# Mutating a minibinder against a cyanobacterial L,D-transpeptidase

The target was an L,D-transpeptidase from Cyanophyceae.

Target sequence: MWGCLGSAILLLSIQPYSAAQTVAPESVTYQAATPSTTTLEPQIVVPELLPPDPVFPEAQEVRLVLKLGERRVYVYQDDELKTTYPVAIGRAGWETPTGSFEVLHMLQNPGWTNPLTGETMPPGPENPLGERWIAFWTDGNNYIGFHGTPNRESVGRAASHGCIRMYNEDVRELYEIVTPGTAVIVEP

Starting binder sequence: GRYRFFVLDDLDDVDSVSPDDALDYFTDLVRDDPDDLDDWDPEPPFPAYMKDVKKVGSTVVKADNGYEYDLDLFRFRNKDGKRNYVASVRRRQ

Predicted starting complex, target first:
Amino acid sequence: MWGCLGSAILLLSIQPYSAAQTVAPESVTYQAATPSTTTLEPQIVVPELLPPDPVFPEAQEVRLVLKLGERRVYVYQDDELKTTYPVAIGRAGWETPTGSFEVLHMLQNPGWTNPLTGETMPPGPENPLGERWIAFWTDGNNYIGFHGTPNRESVGRAASHGCIRMYNEDVRELYEIVTPGTAVIVEP
Amino acid sequence: GRYRFFVLDDLDDVDSVSPDDALDYFTDLVRDDPDDLDDWDPEPPFPAYMKDVKKVGSTVVKADNGYEYDLDLFRFRNKDGKRNYVASVRRRQ
Repeated sequence: MWGCLGSAILLLSIQPYSAAQTVAPESVTYQAATPSTTTLEPQIVVPELLPPDPVFPEAQEVRLVLKLGERRVYVYQDDELKTTYPVAIGRAGWETPTGSFEVLHMLQNPGWTNPLTGETMPPGPENPLGERWIAFWTDGNNYIGFHGTPNRESVGRAASHGCIRMYNEDVRELYEIVTPGTAVIVEP
Repeated sequence: GRYRFFVLDDLDDVDSVSPDDALDYFTDLVRDDPDDLDDWDPEPPFPAYMKDVKKVGSTVVKADNGYEYDLDLFRFRNKDGKRNYVASVRRRQ
């Protein structure tokens, strides 16, 4: 939940969080439909007892590239760069792990627990995680993720001992673009 | 109020600093220069990089600005195995 925190994050996610409204219930497993199957070799028709497949809007594959040297995250949709955001990252000795990861879980308006003292803070303007949390790395006990901040001056700096900070408005936008499973590539 | 955090890792010889000396150092900083807390980190250090974390001091600091602060001091080992300290500070309300 604290990806910078490591240990308490999941305990608060038990509550029915309004984020459930932003996560499609994947358990409803109706097949995506494709609009123009006119390709098709269509002799079509195999009369199945199912309804015809509906045509789906184009699905977009989202991929994030976090470039640590630039202190920016790049958002690609179907291999096209759509937007980029400045971030704060950890300094030398506190580096974000490089490699290929994926979004693990996400929270709107997270609560926060100080990992050192154990004291908790509700969602709100003083909460160090800001308005959104998007985890993409774990070592089994700790998480790293993108999150907001109450301290805007810190965004775009390399010199912190914390996680990956974004402006709250930017992480709100990112939160609407990504979903669990979205690729997150972290480069130097 | 908000938390502020400071990792004592920019001094030479941090590995030789005793817990009592580290606590005095942070107590003096918070008491004498409370406006500088705005420059401290707004987030805790990344927990995955703090090994063997142990609380080694705790005090309430009455600062020169008239406010009181909870100051908690923790010792840990960094990725290189060297001892370091982090202070967690929050203004009392």

Every structure and effect described here came from a computer prediction of the interface, not from measurement.

## The binder's central loop and its neighbors

Trial 1 combined Val7Leu, Pro42Asn, Pro44Leu and Phe46Ser in the binder. Val7 had touched target His161, Pro42 target Asn151 and Arg165, and Pro44 target Trp112 and Pro115, while Phe46 nestled among target residues including Trp137, Tyr143 and Ile144. The result was a large predicted loss. No reliable binding arrangement emerged to explain it, and the starting design remained the current lead.

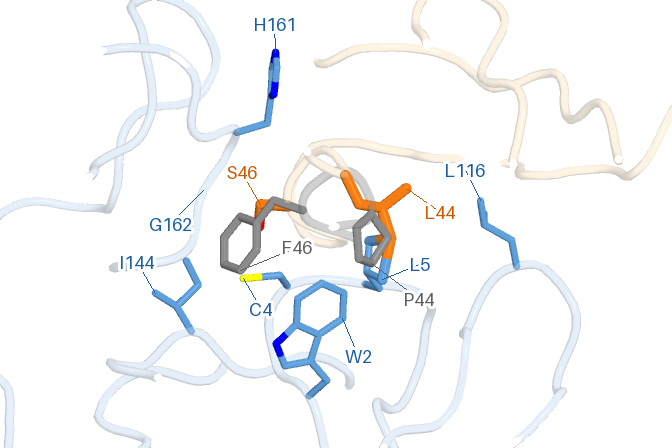
Phe46Ser and Pro44Leu near target Leu116, Ile144 and His161, with old side chains gray, new ones orange and target residues blue. Dashes in these pictures mark polar contacts in a single prediction; the text goes by what most predictions agree on, which may be fewer bonds.

Trial 2 made Val7Met, Pro44Val, Tyr49His and Asp72Lys. Besides the Val7 and Pro44 contacts just described, these involved Tyr49, against target Trp94 and Glu95, and Asp72, against target Thr117. The calculation strongly disfavored the set and could not place the binder with confidence. Losing a rigid proline may have loosened the loop.

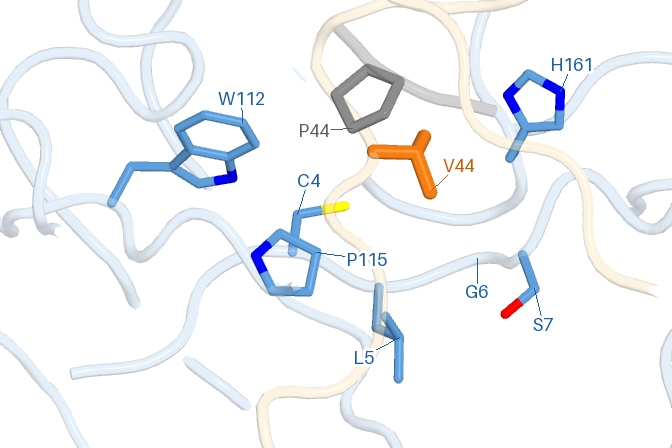
Pro44Val beside target Trp112, Pro115 and His161.

Trial 3 paired Asp9Lys with Arg90Ala. Asp9 had only grazed target Trp94 and His161, whereas Arg90 formed a salt bridge with target Glu119. The predicted effect was negative. Neither new residue held a stable contact, so the missing salt bridge was a plausible cost, though the charge reversal may also have mattered.

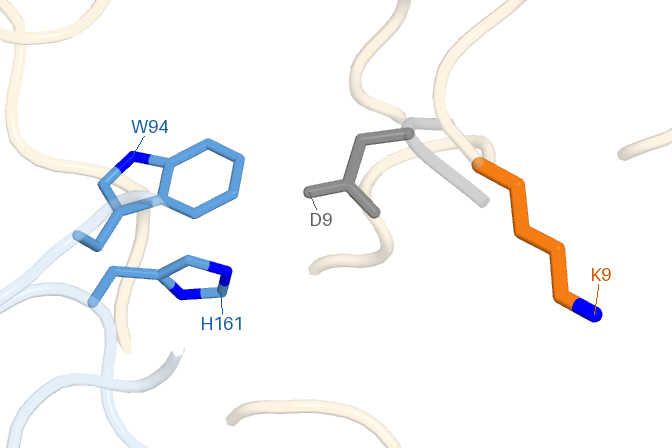
Asp9Lys near target Trp94 and His161.

Trial 4 introduced Tyr3Asn, Pro45Thr, Val53Trp and Phe76Leu. Tyr3 had rested on target Trp112, Asn114 and Met121, Pro45 and Phe76 both met target Trp94, and Val53 brushed target Leu116. A large predicted loss followed. The binder's placement became uncertain, perhaps because packing against both tryptophans was disturbed at once.

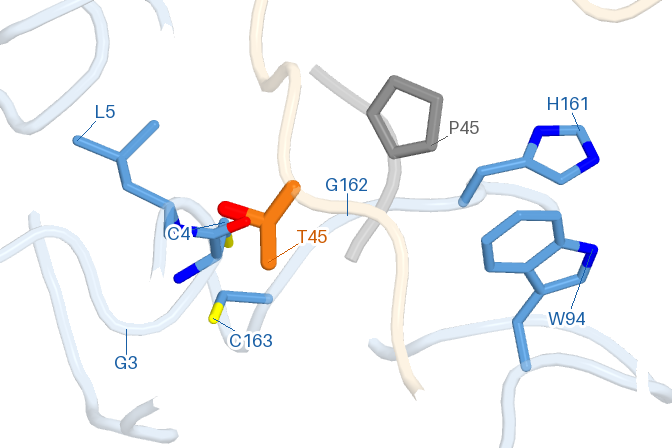
Pro45Thr, overlaid on the earlier pose, near target Trp94 and His161.

Trial 5 tested Asp41Ser, Pro44Met, Pro45Ile and Met50Trp. Asp41 had hydrogen-bonded to target His161, the prolines lay against target Trp112, Pro115, Trp94 and His161, and Met50 also touched that Trp94. This combination was disfavored by the calculation. No dependable complex was modelled; without its adjacent prolines, the loop may have lost its shape.

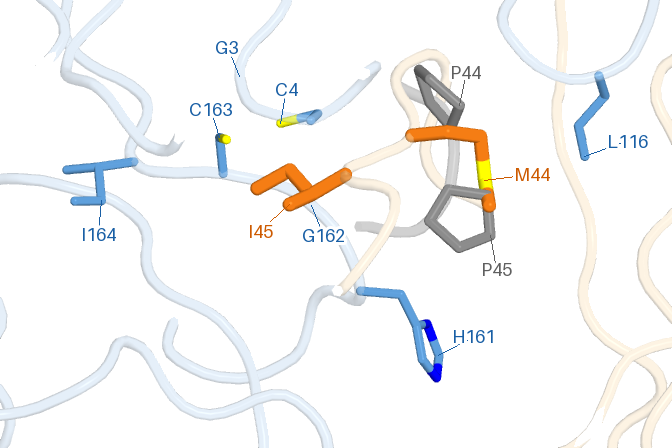
Pro45Ile and Pro44Met, overlaid on the earlier pose, near target Leu116 and His161.

## Charged residues around target Glu126 and Arg165

Trial 6 brought together Arg2Glu, Asp41Glu, Glu43Gln and Ser88Leu. Arg2 had touched target Glu126 and Pro150, Glu43 formed a salt bridge with target Arg165, and Asp41 and Ser88 hydrogen-bonded to target His161 and Asn114, respectively. The predicted effect was strongly negative. New contacts could not be assigned, but neutralizing one acid and placing another near a target glutamate could both have been costly.

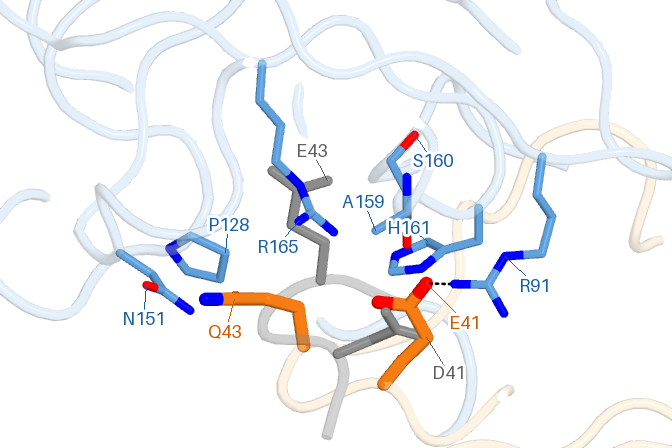
Glu43Gln and Asp41Glu near target His161 and Arg165.

In trial 7, Arg2Glu came with Phe76Glu, replacing the arginine beside target Glu126 and the ring against target Trp94. The pair gave a predicted loss and no clear binding position. Glutamate seemed a poor partner for either an acid or an aromatic face, although neither mutation was tested alone.

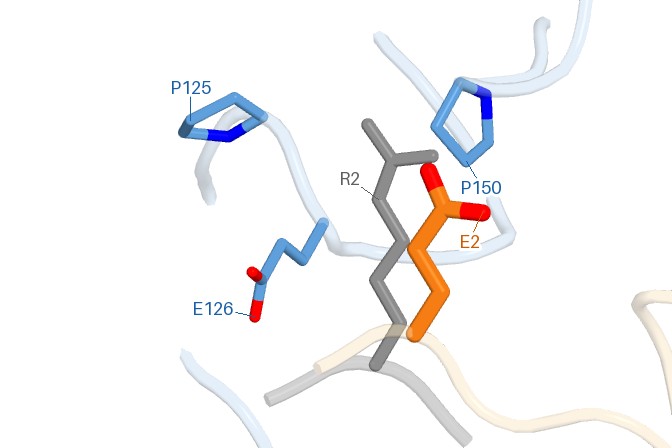
Arg2Glu beside target Pro125, Glu126 and Pro150.

## The loop beside target Tyr143 and His161

Trial 8 made Phe5Tyr and Phe46Asn. Phe5 had lain against target Trp112, Asn114 and Leu116, and Phe46 supplemented its nonpolar contacts with a backbone hydrogen bond to target His161. The calculation favored this pair, which became the current lead. Tyr5 hydrogen-bonded to target Asn114, while Asn46 kept the backbone bond and added a hydrogen bond to the backbone of target Tyr143. These polar contacts may have outweighed the lost packing.

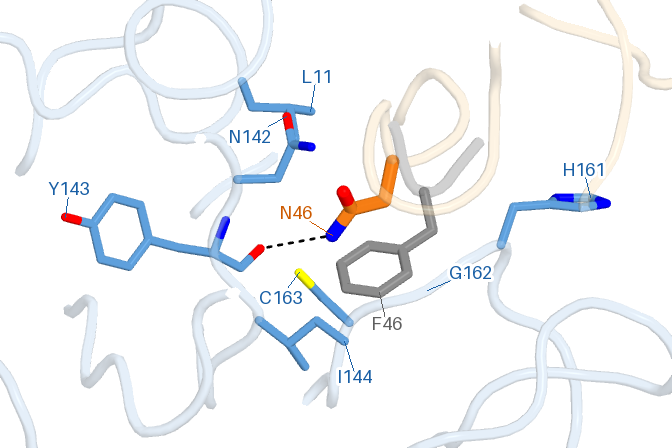
Phe46Asn among target Tyr143, Ile144 and His161.

Trial 9 applied Glu43Phe, Pro44Trp, Tyr49Val and Lys79Tyr. Glu43 and Lys79 had formed salt bridges with target Arg165 and Glu95, respectively, Pro44 sat against target Trp112, and Tyr49 spanned target Trp94, Glu95, Ile144 and Gly162. The predicted loss was large, leaving no trustworthy structure. Removing both charge pairs while redistributing bulk along the loop probably spoiled the fit.

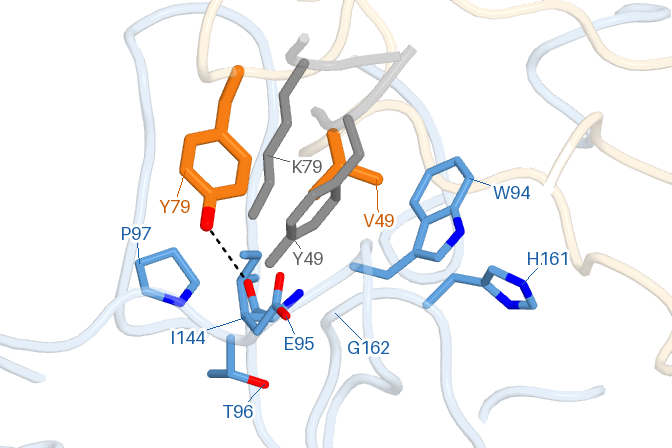
Tyr49Val and Lys79Tyr near target Trp94, Glu95 and Ile144.

Trial 10 combined Arg4Tyr, Asp39Asn, Asn46Leu and Pro47Glu. Arg4 and Asp39 had lacked stable target contacts, Asn46 bonded to target Tyr143 and His161, and Pro47 touched target Pro115 and Asn142. A predicted gain carried all four into the current lead. Leu46 kept the backbone bond and packed against target Cys4, Ile144, Gly162 and Cys163. Glu47 reached target Trp2, Gly3 and Pro115, the Asn39 backbone bonded to target Arg157, and Tyr4 stayed unengaged. Any of the added contacts might have helped.

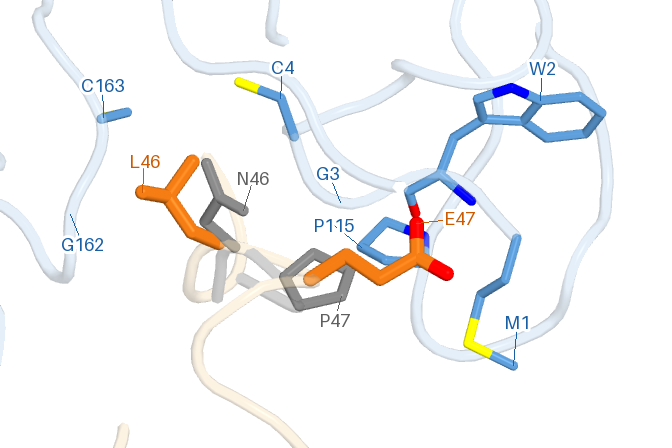
Asn46Leu and Pro47Glu near target Trp2, Cys4, Pro115 and Cys163.

Trial 11 tried Tyr5Phe, Asp33Pro, Leu46Ser and Glu47Arg. Tyr5 had touched target Leu116, Asp33 had no regular partner, and Leu46 and Glu47 held the contacts just described. The effect was predicted to be negative. Phe5 regained target Trp112 and Asn114, but Ser46 touched only target Gly3 and Arg47 only target Pro115. Loss of the backbone bond to target His161 may have contributed.

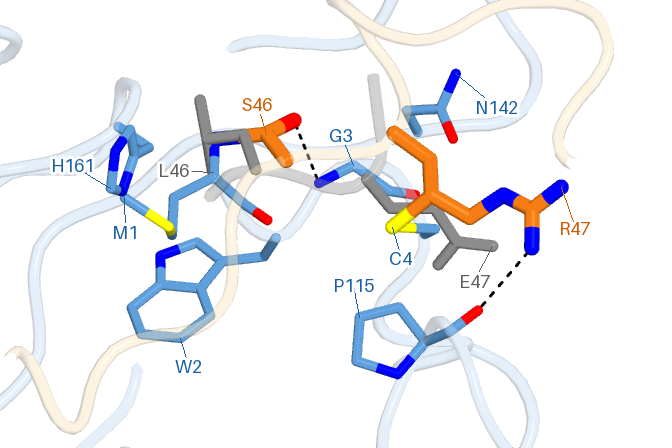
Leu46Ser and Glu47Arg near target Gly3, Pro115 and His161.

## The surfaces around target Pro115 and Trp94

Trial 12 paired Gly1Trp with Pro44Met. The Gly1 backbone had bonded to target Glu126, and Pro44 fitted against target Trp112, Pro115 and Leu116. The pair was strongly disfavored by the calculation, which found no convincing placement. This again suggested a need for proline at position 44, though the bulky terminal tryptophan could also have interfered.

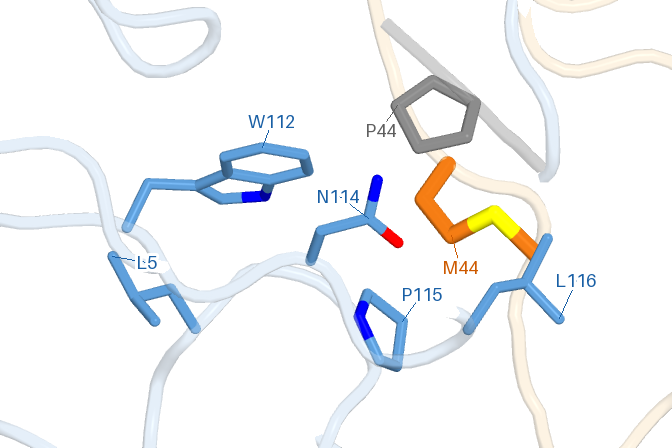
Pro44Met beside target Trp112, Pro115 and Leu116.

Trial 13 introduced Arg2Lys, Tyr3Leu, Glu47Leu and Asn84His. Arg2 had contacted target Glu126, Pro150 and Asn151, Tyr3 target Met121, and Glu47 target Trp2, Gly3 and Pro115; Asn84 had no lasting contact. A large predicted loss resulted. Lys2 bonded only to the backbone of target Pro150, Leu47 retained only target Pro115, and Leu3 and His84 made glancing contacts. Thinner packing was a likely cause, along with a lost salt bridge between binder Arg90 and target Glu126.

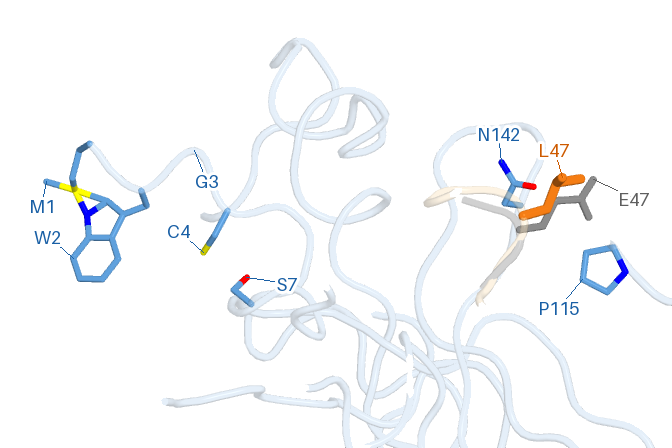
Glu47Leu near target Trp2, Gly3 and Pro115.

Trial 14 made Glu47Asp and Phe76Ile, changing the glutamate against target Trp2, Gly3 and Pro115 and the ring against target Trp94. The predicted effect was strongly negative. Asp47 touched target Met1 and Pro115, while Ile76 scarcely reached target Trp94. Preserving charge and hydrophobicity was apparently not enough when the side chains became shorter.

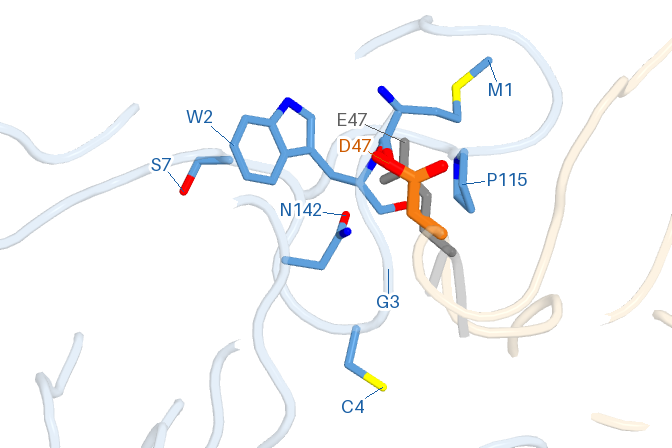
Glu47Asp near target Met1, Trp2 and Pro115.

Trial 15 tested Asp9His and Lys79Ile. In the current lead, Asp9 formed a salt bridge with target Arg91 and hydrogen bonds with target Trp94 and His161, while Lys79 paired with target Glu95. The calculation returned a large predicted loss. The binder had no well-defined position, possibly because both salt bridges were removed.

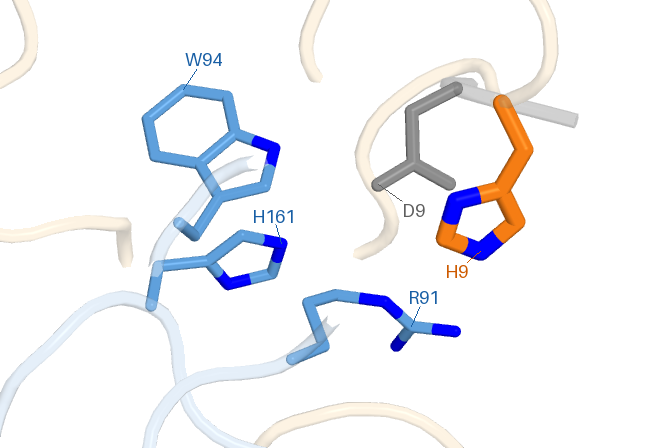
Asp9His beside target Arg91, Trp94 and His161.

## The binder's strands and central loop

Trial 16 combined Tyr5Phe, Phe26Val, Leu46Asn and Ser88Gln. Tyr5 had rested on target Leu116, which Ser88 only skimmed; Phe26 had no stable target contact, and Leu46 lay against target Cys4, Ile144, Gly162 and Cys163. The predicted effect was positive, making this the current lead. Phe5 added target Trp112, Asn46 again bonded to the backbone of target Tyr143, and the longer Gln88 hydrogen-bonded to target Asn114, while Val26 remained unengaged. Since swaps in both directions between Asn46 and Leu46 accompanied gains, the companion mutations may have mattered more.

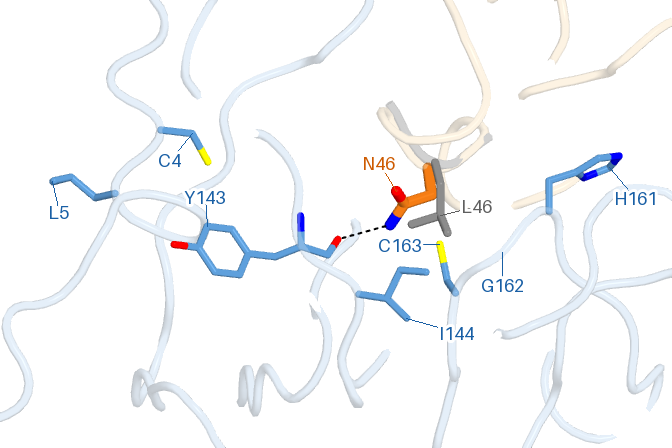
Leu46Asn among target Tyr143, His161 and Gly162.

Trial 17 made Glu43Arg and Pro45Thr. Glu43 had touched target His147 and paired with target Arg165, and Pro45 lay against target Trp94 and His161. The calculation strongly disfavored the variant. Thr45 kept the same partners, but Arg43 met target Pro128, Leu129 and His147 without the salt bridge, and binder Asn46 lost its bond to target Tyr143. Charge reversal, a less rigid loop or both could have been responsible.

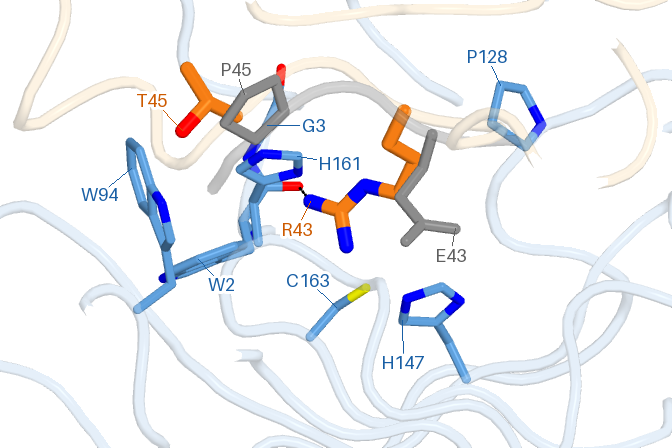
Glu43Arg and Pro45Thr near target Trp94, Pro128, His147 and His161.

Trial 18 paired Asn46Ser with Glu47Arg. Asn46 had bonded to target Tyr143 and His161, and Glu47 touched target Trp2 and Pro115. The predicted effect was about neutral, and the current lead was kept. Arg47 retained only target Pro115, but Ser46 preserved the backbone bond to target His161. That bond may explain why the same two residues were tolerated here yet accompanied a loss in trial 11.

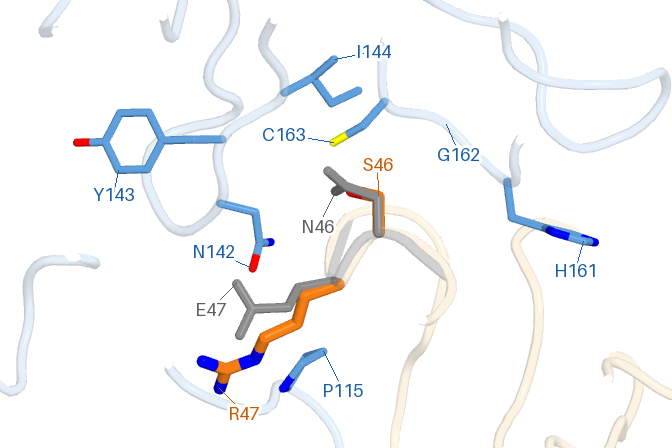
Asn46Ser and Glu47Arg near target Pro115, Tyr143 and His161.

## The whole interface

The best design came from trial 16 and showed a large predicted gain over the start. It carried Arg4Tyr, Phe26Val, Asp39Asn, Phe46Asn, Pro47Glu and Ser88Gln, and its interface was modelled with confidence.

Final binder sequence: GRYYFFVLDDLDDVDSVSPDDALDYVTDLVRDDPDDLDNWDPEPPNEAYMKDVKKVGSTVVKADNGYEYDLDLFRFRNKDGKRNYVAQVRRRQ

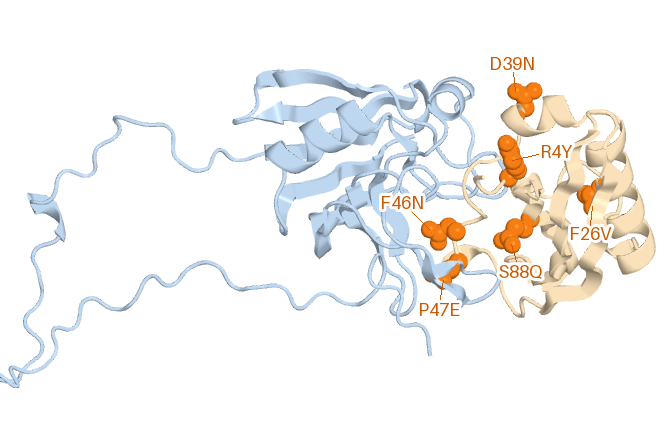
The final complex, with the target pale blue, the binder pale orange and side chains that differ from the start as orange spheres.

Because mutations always came in groups, preferences at single positions remained inferences. The predictions favored a central binder loop with an acid at 43 facing target Arg165, prolines at 44 and 45 against target Trp112 and Trp94, and tyrosine at 49. At position 46, asparagine and leucine both served, and the backbone bond to target His161 seemed more important than the side chain. Position 47 suited glutamate and tolerated arginine in one setting.

Around the loop, the predictions favored binder Phe76 against target Trp94, an aromatic residue at 5 against target Leu116, Asp9 near target Arg91, Arg2 and Arg90 near target Glu126, and a hydrogen-bonding residue at 88 for target Asn114. They argued against replacing Pro44 or Pro45, removing or reversing these paired charges, putting leucine or aspartate at 47, and shrinking the aromatic side chains that met target Trp94.